# An antibody interface with a VapC family toxin

The target was a VapC family toxin from a type II toxin-antitoxin system of Blastomonas sp.: MSFYLDTSFVVSALSKETRSLDALEWLNRHQTAELCTSGWIITEFASAIALKIRTGQFDQADLDVLRAQWDSYRSTNLRCVIIEDADYDVASSLIYLSSAGLRSGDALHLAICQRIGATIITFDSGLKRAADQFAIPATIP

The starting binder was an antibody Fv: VH: QVQLVQSGAEMKKPGASVKVSCKASGYTFTNYNLHWVRQAPGQGLEWMGWIKTDSGETNYAQKFQDWVTMTRDTSINTAYMELRLRSDDTAVYYCARAVSFFWLSVIVDWGQGTLVTVSS VL: DIQMTQSPSFLSASVGDRVTITCRASQGDDNGLAWYQQKPGKAPKLLIYAADLLVRGVPSRFGGSGSGTEFTLTISSLQPEDFATYYCQQHLDGRVTFGPGTKVEIK

This is the structural model for those sequences.
Amino acid sequence: MSFYLDTSFVVSALSKETRSLDALEWLNRHQTAELCTSGWIITEFASAIALKIRTGQFDQADLDVLRAQWDSYRSTNLRCVIIEDADYDVASSLIYLSSAGLRSGDALHLAICQRIGATIITFDSGLKRAADQFAIPATIP
Amino acid sequence: QVQLVQSGAEMKKPGASVKVSCKASGYTFTNYNLHWVRQAPGQGLEWMGWIKTDSGETNYAQKFQDWVTMTRDTSINTAYMELRLRSDDTAVYYCARAVSFFWLSVIVDWGQGTLVTVSS
Amino acid sequence: DIQMTQSPSFLSASVGDRVTITCRASQGDDNGLAWYQQKPGKAPKLLIYAADLLVRGVPSRFGGSGSGTEFTLTISSLQPEDFATYYCQQHLDGRVTFGPGTKVEIK
Repeated sequence: MSFYLDTSFVVSALSKETRSLDALEWLNRHQTAELCTSGWIITEFASAIALKIRTGQFDQADLDVLRAQWDSYRSTNLRCVIIEDADYDVASSLIYLSSAGLRSGDALHLAICQRIGATIITFDSGLKRAADQFAIPATIP
Repeated sequence: QVQLVQSGAEMKKPGASVKVSCKASGYTFTNYNLHWVRQAPGQGLEWMGWIKTDSGETNYAQKFQDWVTMTRDTSINTAYMELRLRSDDTAVYYCARAVSFFWLSVIVDWGQGTLVTVSS
Repeated sequence: DIQMTQSPSFLSASVGDRVTITCRASQGDDNGLAWYQQKPGKAPKLLIYAADLLVRGVPSRFGGSGSGTEFTLTISSLQPEDFATYYCQQHLDGRVTFGPGTKVEIK
């Protein structure tokens, strides 16, 4: 069983967030599982951390530590799935078929996970609802 | 559901040993460290040590070094704490499961406790 | 070993009061600081970890704050079910130390 860790989950696992303990418990429970990420999540992670800088939650030292931790965790523990051109086409189709405002970034996550057969692990209820609509496995820990 | 079920109350004399068991269920036993914590009647919590359930590696509080032995049997998902008793060791003894990651280690789930009474 | 103190040792307060419990550690690590609630005859229950993160399912009236060597547990509006003893706990370098506890009684 392969699991695709979305940005909301990864940020919670690597930094202090409301759901950090739930994320870490999930990781402890799934130590032998195949865990995936993608280039899109790398970009989204950068955006999430940049926001923490702009809002004053982090300073530059906090950023440097977290980037190093993410780079190390990702390279050691996650399989980075290559995004294919077809994923963009599938994501577009999912948006047209969606009943309620599927965002383009979320649609890309869905397309990737549908192709690779992975279950999405997220704390984002919007992504969970969209995954359910298209029968793509997703779990909020 | 995570459960830690401990062995029943014990009555002992000074100089004897006690071995308290802690049987885990509802999770993969070797994925989590277990801690032992005691509480004398009317007193606070006192950390005794932890065991890594996968390797058997232990780390004891200095006060209990040479007096306590922590072990586990992964075939039956059970941890053990053995203590050579002195007259002031009357306490409730708890086992507790910790969630660990490289920036965080925290005790989350506790057993029901085992009263060990030491009297002459 | 880390030395831990808590103040006050005991307090009595009315339902609705704001309650503040302070914990001092001789050597601190915010990520290793937790708060536990223990009711008579029961095992402790984790409330707050990493100094200020609330465990899911714990009422929002509980909050943690502080850094370095001084930490605070706050109950913003004390409820009858909050009668308990509260312990801070430091985890540092693989070792754990509990504070001596603060007993809270409801008037």

The site ran mainly from Ser12 to Gln31 of the target, across helical segments and loops, with Tyr73 nearby. Binder residues are marked HC (heavy chain) or LC (light chain) and numbered sequentially along each chain, and unmarked residues belong to the target. All structures and binding effects described here came from computation, not experiment.

## CDR-H1 and the tip of CDR-H3

The first variant carried HC F29Y, replacing a CDR-H1 phenylalanine that had no stable contact with the target. Predicted binding improved over the starting design. HC Tyr29 made no stable contact in this model either, so the contacts did not explain the gain. This variant became the running best.

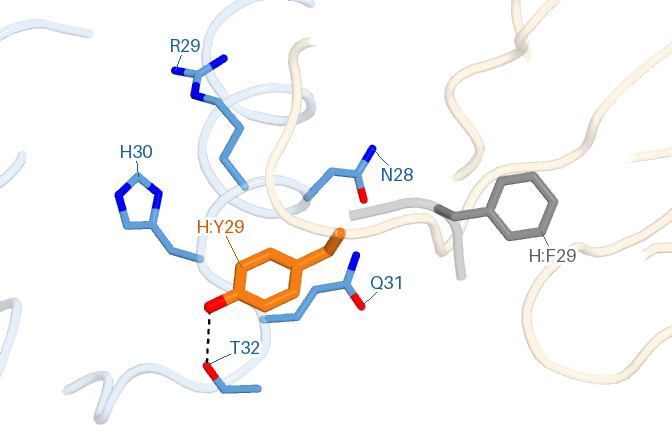
HC F29Y near target Asn28 and Gln31, with the old binder laid onto the new pose; the old side chain is gray, the new one orange and target residues blue. Each close-up shows one of several predicted models, with close polar atoms joined by dashes; only those that persist from model to model count as bonds in the text.

HC W103F replaced a CDR-H3 tryptophan that hydrogen-bonded to the backbone of Ala13 and lay against Leu14, Ser15, Lys16 and Ser20. With this replacement, the complex was predicted to be far less stable. Phenylalanine kept those neighbours but lost the hydrogen bond, suggesting that the indole NH, and perhaps the larger ring, mattered here.

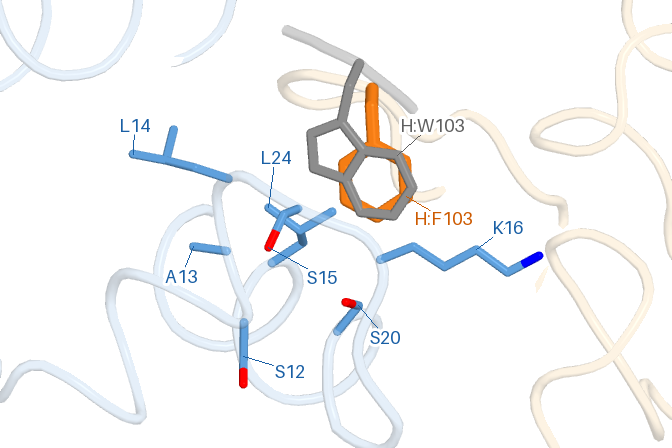
HC W103F beside target Ala13, Leu14, Ser15, Lys16 and Ser20.

## CDR-L2 and the flanks of CDR-H3

LC D52L replaced an aspartate that formed a salt bridge with Lys16. Modelled binding dropped sharply. Leucine made no lasting contact, and although LC Asn31 gained a hydrogen bond to Lys16, a neutral partner was apparently a poor substitute for a carboxylate.

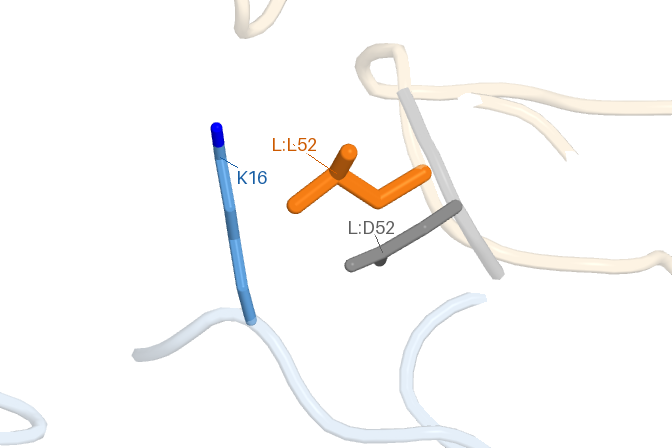
LC D52L beside target Lys16.

The next variant combined HC R97E, HC L104H, LC L53V and LC R56K. HC Arg97 had paired with Glu25, HC Leu104 had touched Leu24, and LC Leu53 had rested on Lys16 and Glu17. LC Arg56 had paired with Asp22 and hydrogen-bonded to the Pro141 backbone, while lying near the like-charged Arg19. Per the model, binding moved steeply downward. Both salt bridges disappeared, as did the Pro141 bond and the bond from HC Trp103 to Ala13. The histidine still touched Leu24, and the valine met Lys16 and Thr18. Losing the charge pairs was a plausible cause, though no replacement could be singled out.

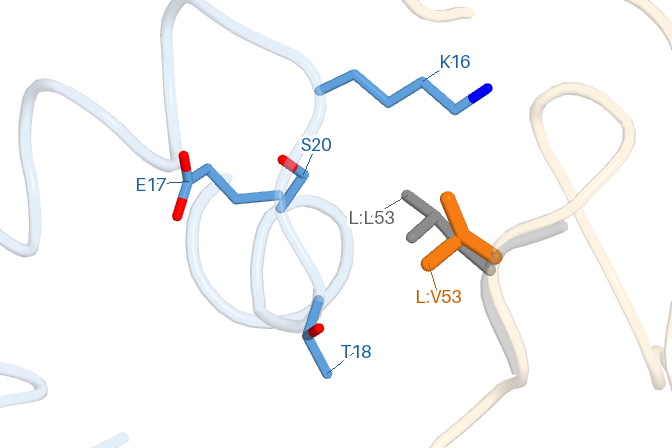
LC L53V among target Lys16, Glu17, Thr18 and Ser20.

HC T28I, HC F102L, HC L104P and LC L53I were then made together. HC Thr28 had grazed Arg29, HC Phe102 had packed against Leu14, Gln69 and Tyr73, and the HC and LC leucines had met Leu24 and the Lys16–Glu17 loop, respectively. Predicted binding deteriorated greatly versus the running best. The model could not place the variant reliably, leaving no contacts to interpret. Proline may have distorted CDR-H3, but its effect was not isolated.

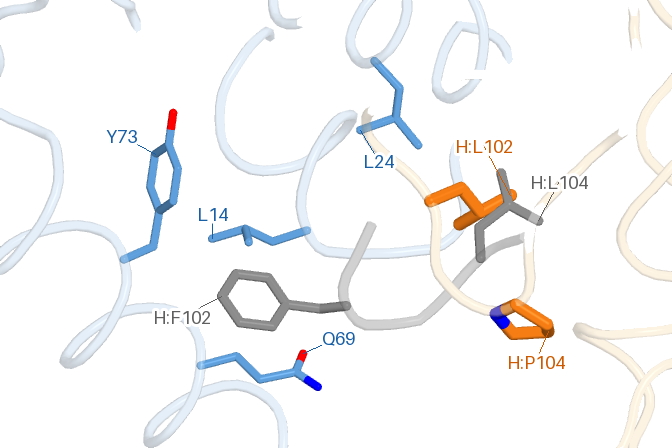
HC F102L and HC L104P near target Leu14, Leu24, Gln69 and Tyr73, with the variant laid onto the earlier design's pose.

## Around target Asn28 and Lys16

HC F101R replaced a phenylalanine that packed against Ala13, Leu14, Leu24, Leu27 and Tyr73. The resulting complex was predicted to be more stable. Arginine kept only Leu27 of those partners but added a hydrogen bond to Asn28. Its long stem and polar tip probably suited this border between nonpolar and polar surface. The replacement was carried forward.

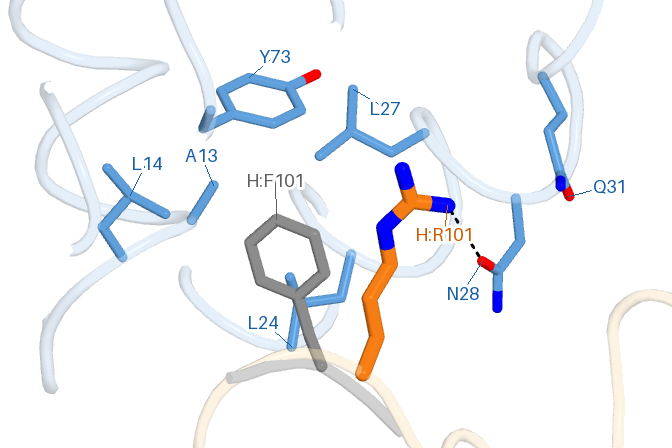
HC F101R among target Leu14, Leu24, Leu27, Asn28 and Tyr73.

LC L53K changed the leucine resting on Lys16 and Glu17. Binding fell steeply in the model, which found no dependable arrangement for the complex. Repulsion from Lys16 and the loss of the leucine's nonpolar fit were both possible, but neither could be checked against contacts.

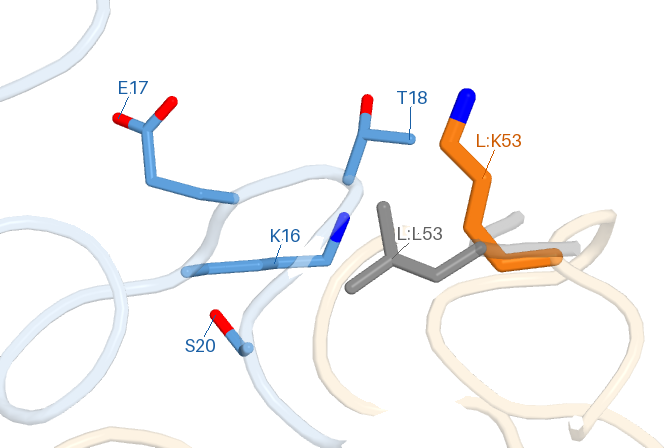
LC L53K near target Lys16 and Glu17.

HC R101Y replaced the arginine that touched Leu27 and hydrogen-bonded to Asn28. Relative to the running best, predicted binding moved downward. Tyrosine lay against both residues without forming the hydrogen bond, and HC Phe102 lost contact with Ala13 and Gln69. New backbone hydrogen bonds at HC Asn31 apparently did not compensate.

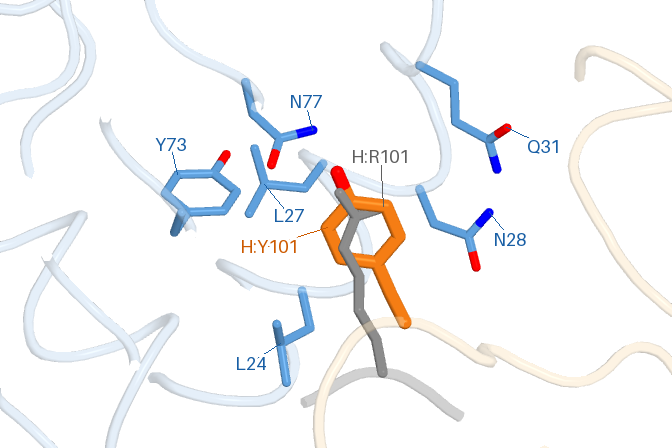
HC R101Y beside target Leu24, Leu27 and Asn28.

## The central patch and its periphery

One variant brought together HC T28V, HC W103F, HC V108F and LC R56H. HC Thr28 had brushed Asn28, HC Trp103 had bonded to Ala13 and packed alongside it, HC Val108 had touched Leu21, and LC Arg56 had paired with Asp22. Predicted binding was far poorer, and no trustworthy pose emerged. HC W103F had been costly alone and probably contributed, while the effects of the others remained unknown.

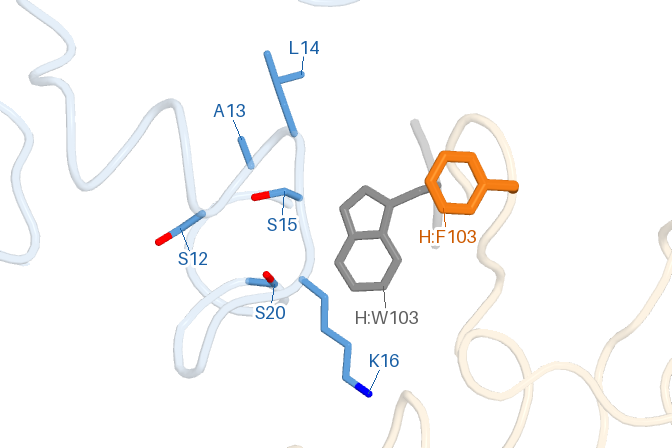
HC W103F near target Ala13 through Lys16 and Ser20, with the variant laid onto the earlier design's pose.

LC L33F altered a CDR-L1 leucine with no persistent target contact. The complex was predicted to be about as stable as before. Phenylalanine did not engage the target either, consistent with a position outside the interface, although HC Phe102 lost its contact with Gln69. The replacement was not kept.

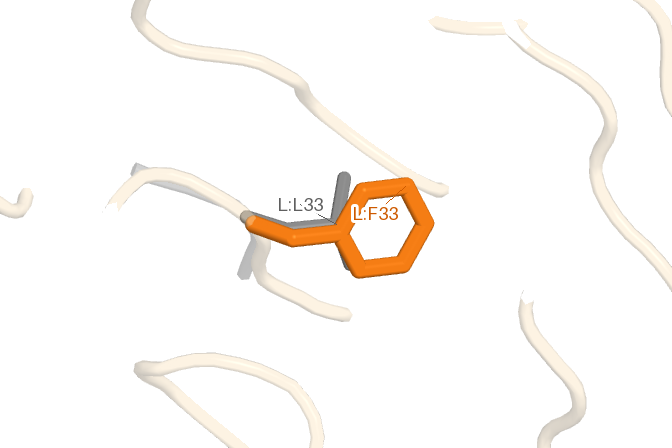
LC L33F, with no target residue close enough to be drawn.

HC N31D, V99P, R101L and F102I were introduced as a set. HC Asn31 had hydrogen-bonded to Asn28 and Gln31, HC Val99 had covered Leu21, Leu24 and Glu25, and HC Arg101 had engaged Leu27 and Asn28. HC Phe102 had spanned Ala13, Leu14, Leu24, Gln69 and Tyr73. Modelled binding dropped heavily. The aspartate still bonded to Asn28 and Gln31, but proline touched only Glu25, leucine only Leu24, and isoleucine only Leu24 and Tyr73. Thinner coverage of the nonpolar patch and loss of the arginine's hydrogen bond probably both contributed.

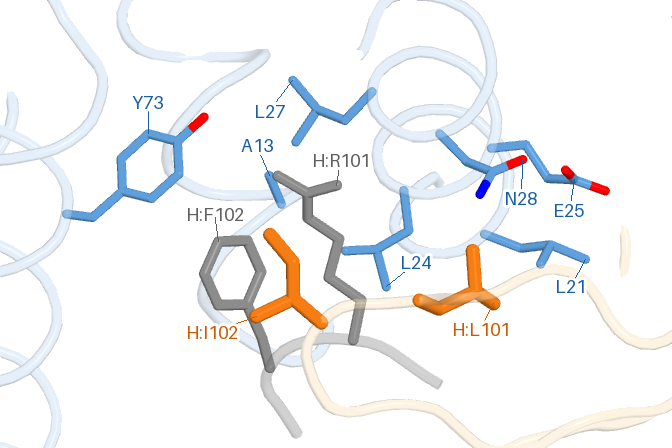
HC F102I and HC R101L near target Ala13, Leu24, Leu27, Asn28 and Tyr73.

Another set comprised HC A98E, HC V99L, HC S105T and LC L92Y. Of the old residues, only HC Val99 had consistently touched the target, at Leu21, Leu24 and Glu25. Per the model, binding moved upward. HC Leu99 kept the same partners and the other new residues made no stable contacts, while HC Asn31 and HC Tyr32 lost hydrogen bonds to Asn28 and Glu25, respectively. Leucine may have filled the space better, but the contacts did not explain the gain or assign it to one replacement. All four entered the running best.

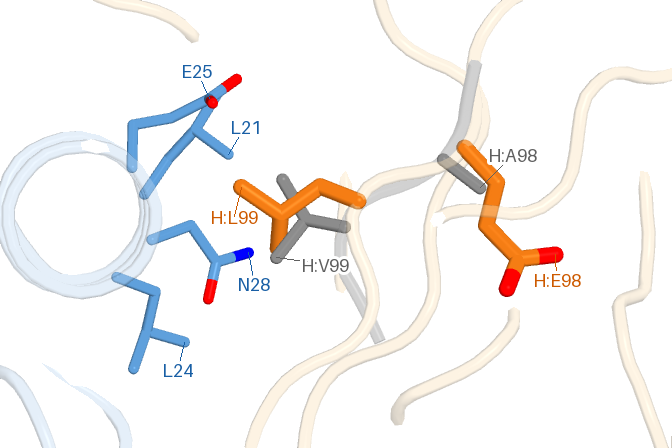
HC V99L and HC A98E near target Leu21, Leu24, Glu25 and Asn28.

## Around target Glu25 and Glu17

HC R97M, HC S100D, HC V108A and LC L53S formed the next variant. HC Arg97 had paired with Glu25, HC Ser100 had lightly touched Asn28, HC Val108 had skimmed Leu21 and Glu25, and LC Leu53 had packed against Lys16 and Glu17. Predicted binding deteriorated severely. Methionine and aspartate made no lasting contacts, alanine only grazed Glu25, and serine only grazed Lys16. HC Leu99 also lost Leu21. The missing salt bridge and reduced packing were likely causes, though they could not be separated.

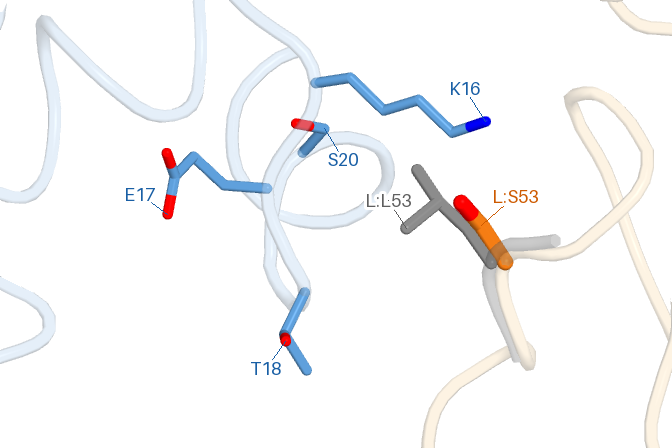
LC L53S near target Lys16 and Glu17.

LC L53E replaced the same leucine at Lys16 and Glu17, this time alone. The complex was expected to be less stable. Glutamate touched Lys16 without forming a salt bridge and lost Glu17, while HC Leu99 lost Leu21 and CDR-H1 regained hydrogen bonds. Since neither charge had helped here, and the variants containing valine, isoleucine or serine had also fared poorly, leucine's shape and nonpolar character probably suited this loop.

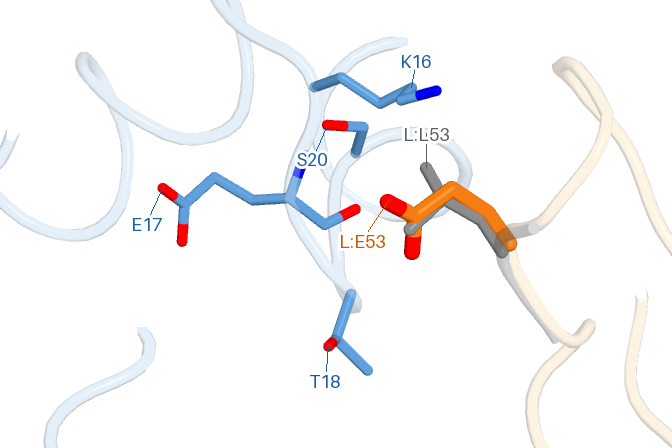
LC L53E beside target Lys16 and Glu17.

## CDR-H3 along target Leu24

HC R101W replaced the arginine, which in the running best touched Leu24 and hydrogen-bonded to Asn28. Binding declined in the model. Tryptophan packed against Leu24 and Leu27 but made no bond to Asn28. HC Leu99 exchanged Leu21 for Asn28, and HC Asp109 came near the like-charged Glu25. As with phenylalanine and tyrosine, aromatic packing seemed to be worth less here than arginine's polar contact.

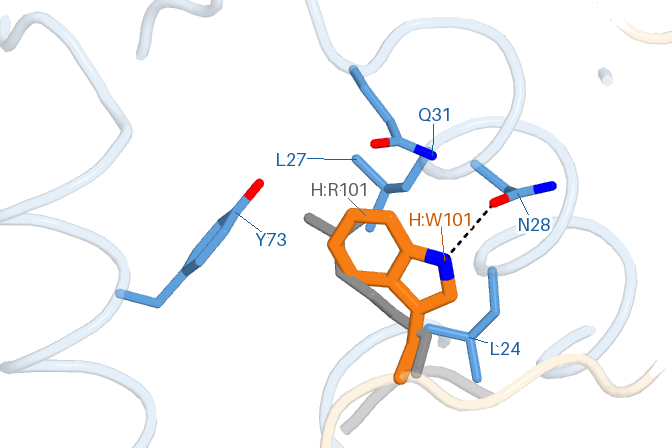
HC R101W beside target Leu24, Leu27 and Asn28.

HC L104F enlarged a leucine that touched Leu24. Relative to the running best, computed binding moved downward. Phenylalanine reached Ser20 and Leu21 as well, and HC Phe102 and HC Trp103 gained contacts, but HC Leu99 lost Leu21 and HC Arg101 lost its bond to Asn28. The larger ring probably displaced useful neighbouring interactions.

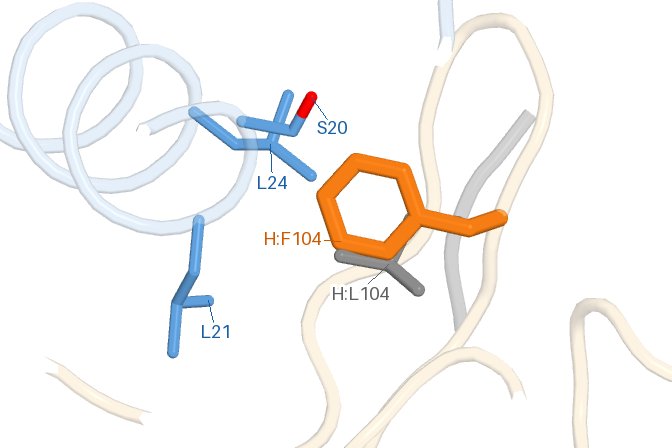
HC L104F beside target Ser20, Leu21 and Leu24.

## The interface as a whole

The best design overall carried HC F29Y, A98E, V99L, F101R and S105T with LC L92Y: VH: QVQLVQSGAEMKKPGASVKVSCKASGYTYTNYNLHWVRQAPGQGLEWMGWIKTDSGETNYAQKFQDWVTMTRDTSINTAYMELRLRSDDTAVYYCARELSRFWLTVIVDWGQGTLVTVSS VL: DIQMTQSPSFLSASVGDRVTITCRASQGDDNGLAWYQQKPGKAPKLLIYAADLLVRGVPSRFGGSGSGTEFTLTISSLQPEDFATYYCQQHYDGRVTFGPGTKVEIK

It was predicted to bind far better than the starting design, and its interface was modelled with confidence. In this complex, HC Tyr29 did reach the target, hydrogen-bonding to Asn28 and packing against Asn28 and Gln31.

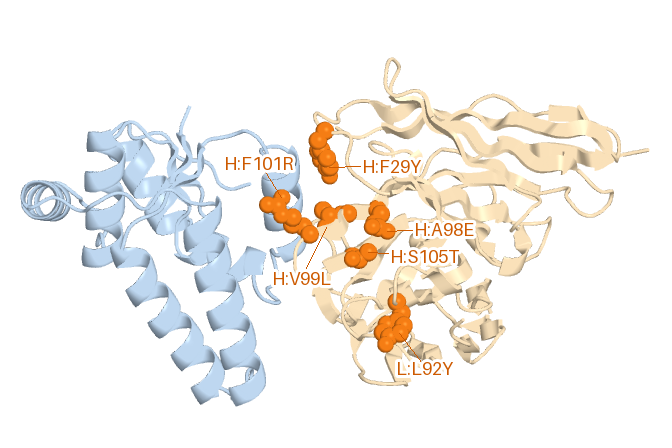
The whole final complex, with the target pale blue, the binder pale orange and side chains that differ from the start as orange spheres.

The predictions favored a nonpolar centre over target Leu14, Leu21 and Leu24, bordered by specific polar contacts. The centre was carried by HC Leu99, Phe102, Trp103 and Leu104, together with LC Tyr49. Single replacements supported tryptophan at HC 103 for the Ala13 backbone, leucine over phenylalanine at HC 104, and arginine at HC 101 to reach Asn28. At the Lys16 loop, they favored an acidic side chain at LC 52 and leucine at LC 53. Arginines at HC 97 and LC 56 matched Glu25 and Asp22, although these were only ever changed in combination with other residues.

The changes to avoid, by these predictions, were removing the salt bridges or the indole hydrogen bond, placing a charge at LC 53, and putting aromatic rings at HC 101 or HC 104, where extra packing came without the hydrogen bond from HC 101 to Asn28.